Substitutions in a minibinder against the reductase FabG

The starting design was a 66-residue minibinder that laid its second and third helices and its C-terminal loop against FabG, a 3-oxoacyl-[acyl-carrier-protein] reductase from leotiomyceta. All structures and binding outcomes here are a computer model's predictions, not measurements.

Target sequence: MARFTSKIALVTSCASGSGAAIVRRLASEGATVIAADKAGHEALAAELGASVIPRYLDAASEDSIRDLEAYVRAAHGRLDILVNNTGMGGPRCPILDVTPADADEVFRYNIYGAFLILQLALRLMTEQQQPAGGSIVLTASIAGLVGTPHSAPYSISKGAVIAMTKAAAVEYAKDGIRVNAVAPGPTVVPMVERLGATVTSGFRARIPQGRLAEPREVAGVVAFLADGDDAGHVTGQVWCVDGGWTAS

Starting binder sequence: MDVEERLKQLENSTAEEAQRAAYRLLSAIEYAEDNGVAPTDEQYDRLRASLTRHIEQGKIEIYFLI

Structure prediction before any mutation:
């Protein structure tokens, strides 16, 4: 029995890493997945078949977000699950070296874009569905919860994602909409694999489990949070997937 | 910013500069890969060698977030 049979899901920043793992997971469990990205998502959709529908999205563009909303409304008439995985890393430097332009770019994409995409989902879940309802999972980071050096615009933006998660969860609970965040720690990606054990050993030592998360482990938590049956009383939560980093 | 330029900056950095140079390079690589431009195998070999050297010398630490 497929957990997400007949569900329409929108997953953003879906071409790689955890985003791709989330698309695979939801589709494998019966969802129709709108896989939104600027690039790479068409290849993912071709691999996974007709249940994955690629759509263009530039999260820094209000017009792009508006066009995506219009598409979902016209083509599907509903949205059951949003996973907003947008996030750019931005500059990795001391705070005093961050330029205003770099900060603005990160905030535009990670904060404003995420907020507009949250509004997109809330409009669809309240206006197009009878009864209203849905599940929203926002991708934060442990950087929004604990201090990490040299990533201030990114860290600030992920703190903002945590704040909007809680605000939306409280405001829309009576509409049957749950809003949660996943907060990953270090996660395996191709660049990390290319750096070698000596380079990665320092931050592995900071992780109580002694290893990085796999993208599929992030996807598993996202799928749990998205499930209206098993997670039906879970809202407003920030769920770390960090091997114990933030617990110690 | 150009990955090759940042890689050379890291390779030639002083102890005082190494932490900043390493992070600027990693940010440039992330940006490039997000835009479909992966570093070459040779660039990755140089990256790994230079980062390994600086870490073993106690000059830098690497933190990854996503």
């Amino acid at each position: 029995m497929a957990r997400f049979t007949s569900k329409i899901a929108l997953v953003t920043s879906c071409a790689s890493g955890s985003g791709a793992a989330i698309v695979r997971r939801l589709a494998s469990e019966g969802a129709t997945v709108i896989a939104a990205d600027k690039a790479g998502h068409e290849a993912l959709a071709a691999e996974l078949g007709a249940s994955v529908i690629p759509r263009y999205l530039d999260a820094a563009s209000e017009d792009s977000i508006r066009d995506l909303e219009a598409y979902v409304r016209a083509a599907h008439g509903r949205l059951d699950i949003l996973v907003n995985n947008t996030g750019m890393g931005g500059p990795r430097c001391p705070i005093l070296d961050v330029t205003p332009a770099d900060a603005d770019e990160v905030f535009r994409y990670n904060i404003y874009g995420a907020f507009l995409i949250l509004q997109l989902a809330l409009r669809l879940m309240t206006e197009q569905q009878q009864p209203a309802g849905g599940s929203i999972v926002l991708t934060a980071s442990i950087a929004g919860l604990v201090g990490t050096p040299h990533s201030a615009p990114y860290s600030i933006s992920k703190g903002a994602v945590i704040a909007m998660t809680k605000a939306a969860a409280v405001e829309y609970a009576k509409d049957g909409i749950r809003v949660n965040a996943v907060a990953p720690g270090p996660t395996v990606v191709p660049m990390v694999e290319r750096l070698g054990a000596t380079v990665t050993s320092g931050f592995r030592a900071r992780i109580p489990q002694g290893r990085l998360a796999e993208p599929r482990e992030v996807a598993g938590v996202v799928a749990f949070l998205a499930d209206g049956d098993d997670a039906g009383h879970v809202t407003g939560q920030v769920w770390c997937v960090d091997g114990g980093w933030t617990a110690s | 910013m150009d990955v090759e330029e940042r890689l050379k900056q890291l390779e030639n950095s002083t102890a005082e500069e190494a932490q900043r140079a390493a992070y600027r390079l990693l940010s440039a690589i992330e940006y490039a890969e997000d835009n479909g431009v992966a570093p070459t195998d040779e660039q990755y070999d140089r990256l790994r060698a230079s980062l390994t050297r600086h870490i073993e010398q106690g000059k830098i630490e690497i933190y990854f977030l996503i």

On the binder's helix 2, Y23, S27 and E30 gathered around R92 in a target loop, while L26 and I29 leaned on target M191. Helix 3 ran along target R194, L195, T198 and V199, with binder D41 forming a salt bridge to R194. The binder's tail reached target A143, P149, F203 and W245. Each design was compared with the parent sequence, meaning the best one up to that point, and all substitutions were in the binder.

1. Y63->F removed the hydroxyl from a tail tyrosine that rested on target P149 and W245 and hydrogen-bonded through its backbone to target R92. Predicted binding was essentially unchanged, and the parent sequence stayed. The phenylalanine only grazed target F203, R206 and W245, while binder Y31 and N35 picked up target M88 and K38, which may have offset the loss.

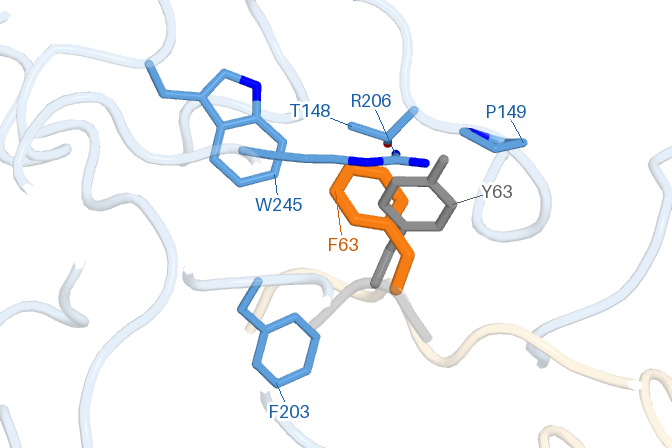
Y63->F near target P149, F203 and W245, with the old side chain gray, the new one orange and target residues blue. Dashes in these pictures mark polar contacts in a single prediction; the text counts only contacts that most of the models share.

2. I66->S put a small polar residue at the C-terminus, where isoleucine had only brushed target R92, S141, Y154 and G185. The design was expected to bind about as well as the parent sequence and was not kept. Serine settled against target Y154, and the loosely seated isoleucine had probably offered little to lose.

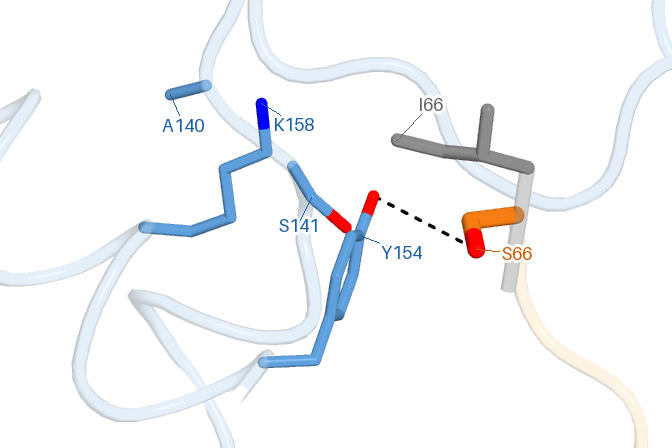
I66->S beside target S141, Y154 and K158.

3. Q19->K, Y23->Q, I55->F and L65->E came together. Q19 and Y23 had both touched target H150, Y23 also met R92, and I55 and L65 lay on target V199 and A143, respectively. The combination was predicted to bind more weakly and was dropped. It could not be placed reliably on the target, so contacts offered no explanation. A carboxylate in the leucine's nonpolar seat may have been costly, but no substitution was isolated.

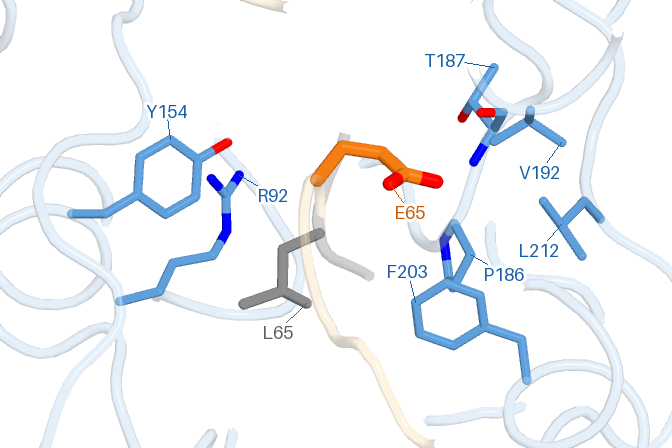
L65->E with target R92, Y154, P186 and F203.

4. R24->F, L51->P, E56->R and Y63->Q changed both interface helices and the tail. R24 had skimmed target R92, L51 and E56 had rested on target V199 and T198, and Y63 had engaged target R92, P149 and W245. This was expected to be a much weaker binder and was discarded. No dependable binding mode emerged. Proline within helix 3 was a natural suspect, since it lacks the amide hydrogen a helix needs, though the other changes could have contributed.

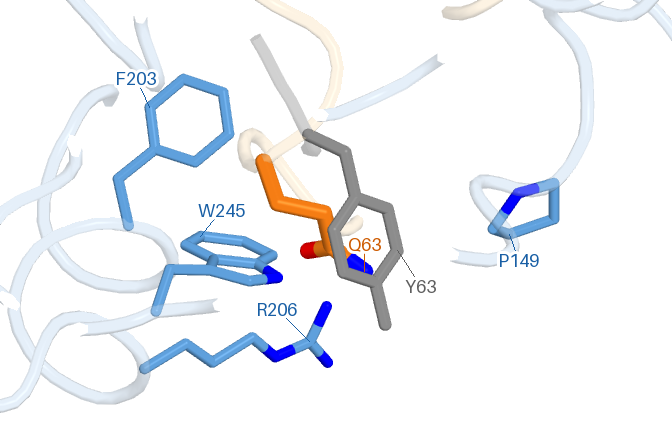
Y63->Q among target P149, F203, R206 and W245.

5. Y44->W enlarged a helix 3 aromatic that lay against target M191 and R194. The prediction hardly moved, so tyrosine remained. Tryptophan preserved those contacts and reached target L195, as did binder L26. The site apparently had room for a larger ring without rewarding it.

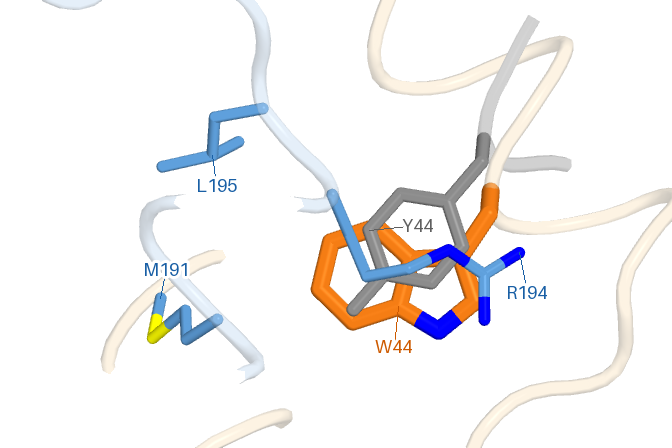
Y44->W against target M191, R194 and L195.

6. F64->S took away a tail ring nestled among target M191, V192, L195 and F203. Binding was predicted to be about the same, and the substitution was not retained. The serine backbone hydrogen-bonded to target R92 and binder L65 took up contact with target F203, although binder Y23 left target H150. The tail seemed able to rearrange and compensate.

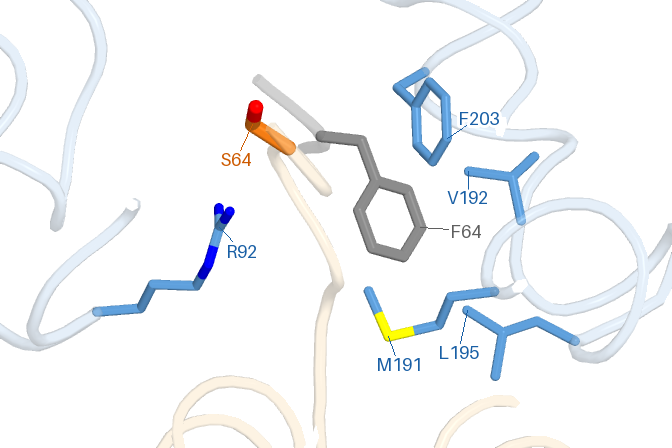
F64->S with target R92, M191, L195 and F203.

7. I29->R, E30->I, R48->G and I66->V were combined. I29 and E30 had touched target M191, with E30 also salt-bridged to R92. R48 had contacted target L195 and the backbone of R194, while I66 was only loosely engaged. Weaker binding was predicted, and the parent sequence stood. The complex was too uncertain to read, but removing an acid and adding a base near target R92 could have hurt, as could a flexible glycine in helix 3.

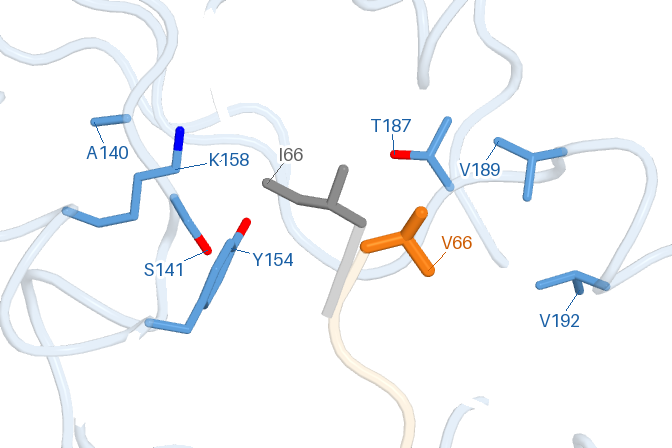
I66->V near target S141, Y154, T187 and V192.

8. Y23->N exchanged the helix 2 ring lying on target R92 and H150 for a short amide. This design was predicted to bind more tightly and became the parent sequence. Asparagine still touched target R92, which now also lay against binder L26 and hydrogen-bonded with binder S27. Binder R20 lost its salt bridge to target D97, and binder F64 left target L195. The smaller residue probably let helix 2 fit more closely around the arginine.

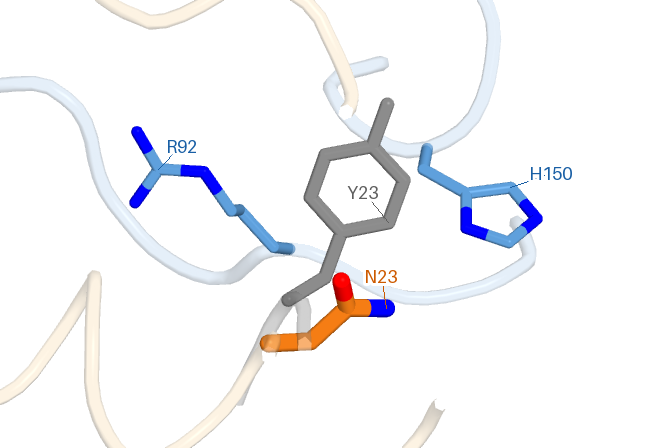
Y23->N beside target R92 and H150.

9. E30->R, N35->Y, D41->Y and Y44->F altered a set of polar side chains. E30 and D41 had formed salt bridges with target R92 and R194, N35 had hydrogen-bonded to target K38, and Y44 had lain on target M191 and R194. The result was expected to be a far weaker binder and was set aside. Its position on the target was unresolved. Losing the acids that faced target arginines, and putting a like charge in place of one, was a plausible but unisolated cause.

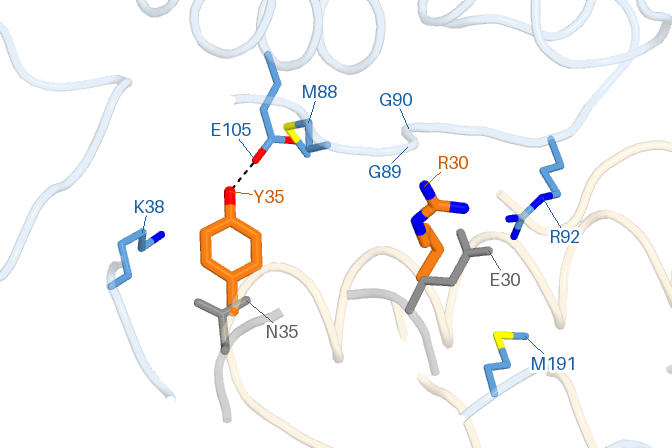
E30->R and N35->Y with target K38, R92 and M191.

10. L26->A shortened the helix 2 leucine that touched target R92 and M191. Predicted binding was much weaker, so leucine was retained. Alanine held no consistent contact with the target, and binder E30 came away from target M191. New contacts from binder E30, L51 and F64 to target G89, L195 and R92, respectively, did not make up for this. The leucine's bulk likely filled a central space in the interface.

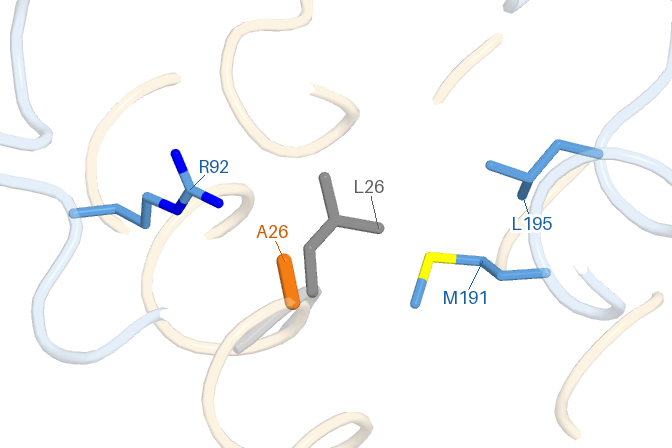
L26->A facing target R92, M191 and L195.

11. S27->D placed an acid where serine had hydrogen-bonded to target R92. The design was expected to be a stronger binder, and D27 joined N23 in the parent sequence. Aspartate formed a salt bridge with target R92, hydrogen-bonded to its backbone and pressed against both it and P91. Binder F64 also gained contact with target M191, V192 and L195. A short carboxylate seemed well suited to meet the arginine's charge and main chain at once.

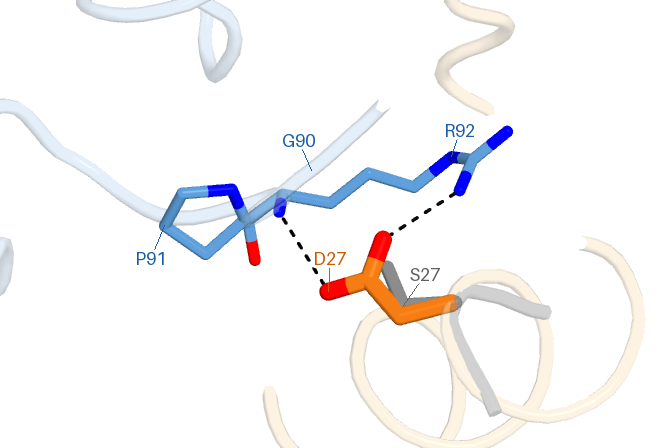
S27->D beside target G90, P91 and R92.

12. T52->I made a helix 3 residue resting on target T198 more hydrophobic. No real change in binding was predicted, and threonine stayed. Isoleucine also reached target V199, but binder L47 lost target L195, so the helix may simply have traded one contact for another.

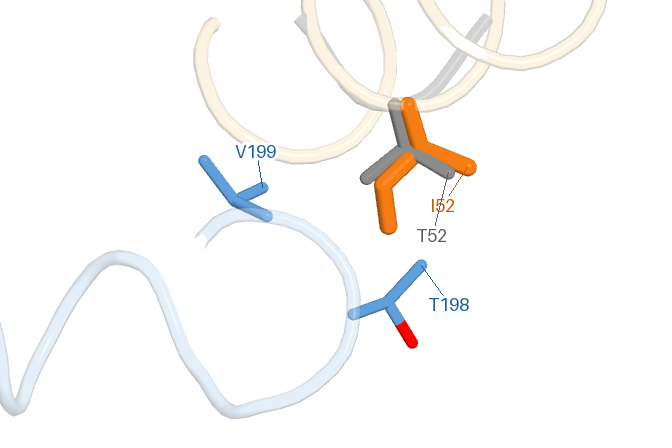
T52->I against target T198 and V199.

13. N23->T, D27->E, I29->V and I62->V each preserved the residue's general character. In the parent sequence, N23 hydrogen-bonded to target H150 and the R92 backbone, D27 held target R92, and I29 and I62 touched target M191 and V199. The design was predicted to bind far more weakly and was rejected. Both valines kept their partners, but T23 and E27 lay against target R92 without the hydrogen bonds or salt bridge. Binder L26 lost target R92, and binder L65 lost target G90 and S151. Precise polar geometry probably mattered, though the blame could not be divided.

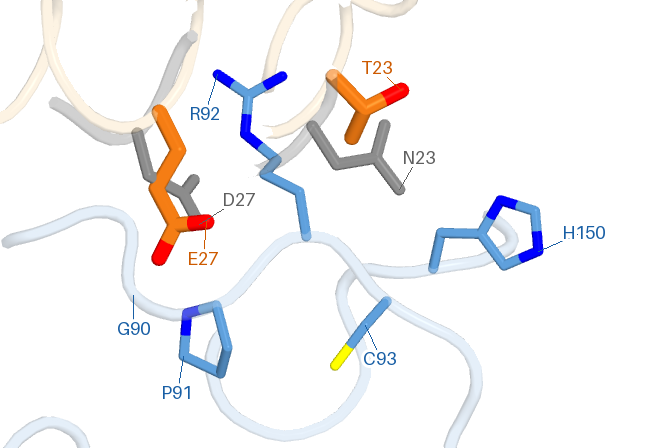
D27->E and N23->T around target P91, R92 and H150.

14. L65->H introduced a polar ring where leucine now lay among target G89, G90, S151 and Y154. Expected binding was level with the parent sequence, which was kept. Histidine hydrogen-bonded to the backbone of target G89 and G90 and touched R92, S151 and Y154. Those bonds may only have repaid the cost of taking a polar group out of water.

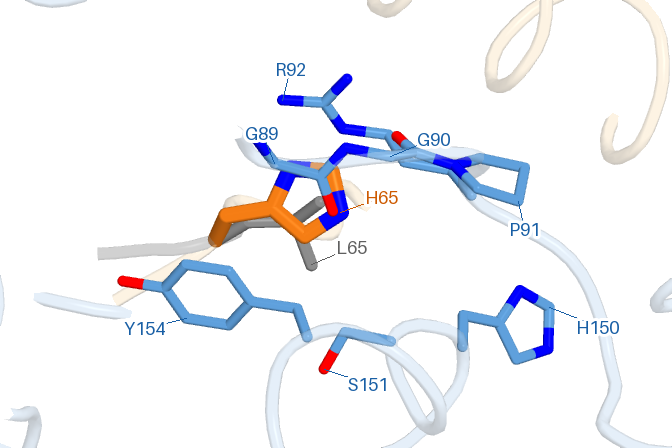
L65->H among target G89, G90, S151 and Y154.

15. L47->I, I55->M, L65->H and I66->P changed helix 3 and the tail. L47 and I55 had touched target L195 and V199, L65 sat as just described, and I66 lay on target G185 and P186 with a backbone hydrogen bond to S141. Tighter binding was predicted, and all four entered the parent sequence. I47 almost lost target L195, while M55 kept target V199. H65 hydrogen-bonded to target G89, G90 and S151. P66 preserved the isoleucine's contacts and added target I142, A143 and T148, plus a backbone hydrogen bond to Y154. A better-seated, stiffer tail was a likely reason, but histidine alone had been neutral and proline was not tested separately.

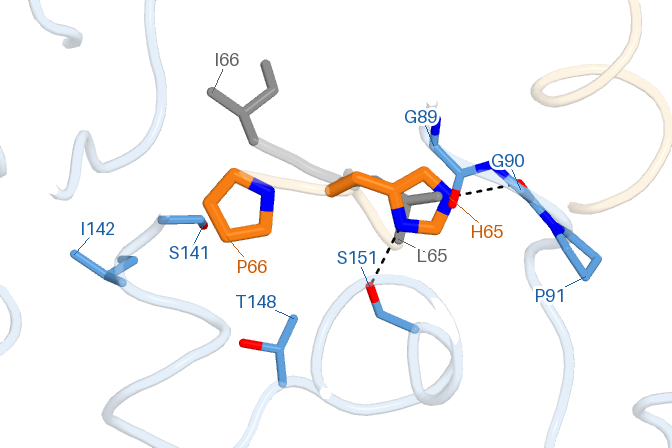
I66->P and L65->H with target G89, G90, S141, I142 and S151.

16. L26->F, M55->F, Y63->F and F64->R were made together. L26 had touched target R92, M191 and L195, and M55 target V199. Y63 had met target R92, P149 and H150, and F64 target P186, F203 and W245. This was expected to be a much weaker binder and was not carried forward. F26 lost target L195, which binder Y44 and I47 picked up, and F55 shifted to target T198. F63 kept its contacts, whereas R64 retained only target F203. Crowding at position 26 or a charge in the nonpolar patch could each have been responsible.

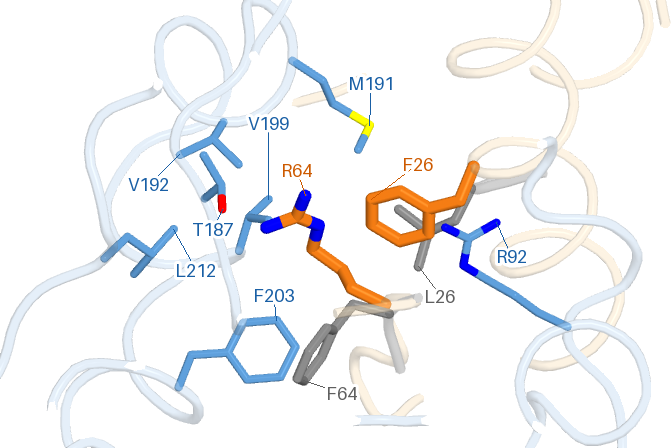
F64->R and L26->F near target R92, M191, V192 and F203.

The best sequence overall was design 15, which carried Y23->N, S27->D, L47->I, I55->M, L65->H and I66->P. It was predicted to bind far more tightly than the starting design, and its interface was modelled with confidence.

Final binder sequence: MDVEERLKQLENSTAEEAQRAANRLLDAIEYAEDNGVAPTDEQYDRIRASLTRHMEQGKIEIYFHP

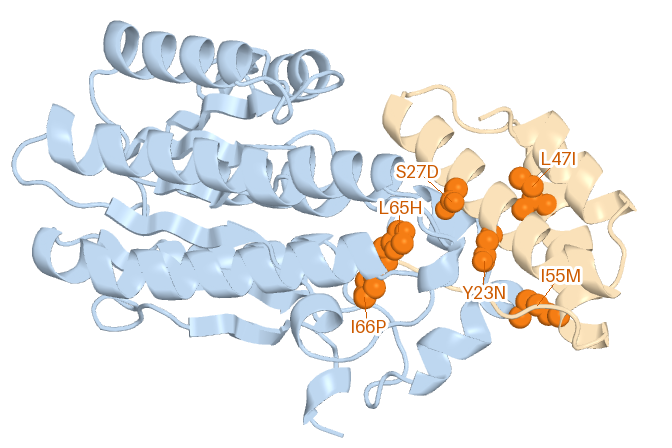
The whole final complex, with the target pale blue, the binder pale orange and side chains that differ from the start as orange spheres.

The predictions favored a binder that fitted closely around target R92, using a short amide at position 23, a short acid at 27 and leucine at 26, which also reached target M191 and L195. Binder acids at 30 and 41 paired with target R92 and R194, and nonpolar residues at 51, 55 and 62 covered target V199, although none of these was tested alone. The favored tail ended in histidine and proline, bonded to the target loops around G89, S141 and S151. Single substitutions at binder positions 44, 52, 63 and 64 made little predicted difference.

The clearest thing to avoid was shrinking binder L26 to alanine. Less directly, the combined designs argued against reshaping the binder's polar residues at 23 and 27, removing its acids opposite target arginines, putting proline or glycine into helix 3, and placing charges at positions 64 or 65.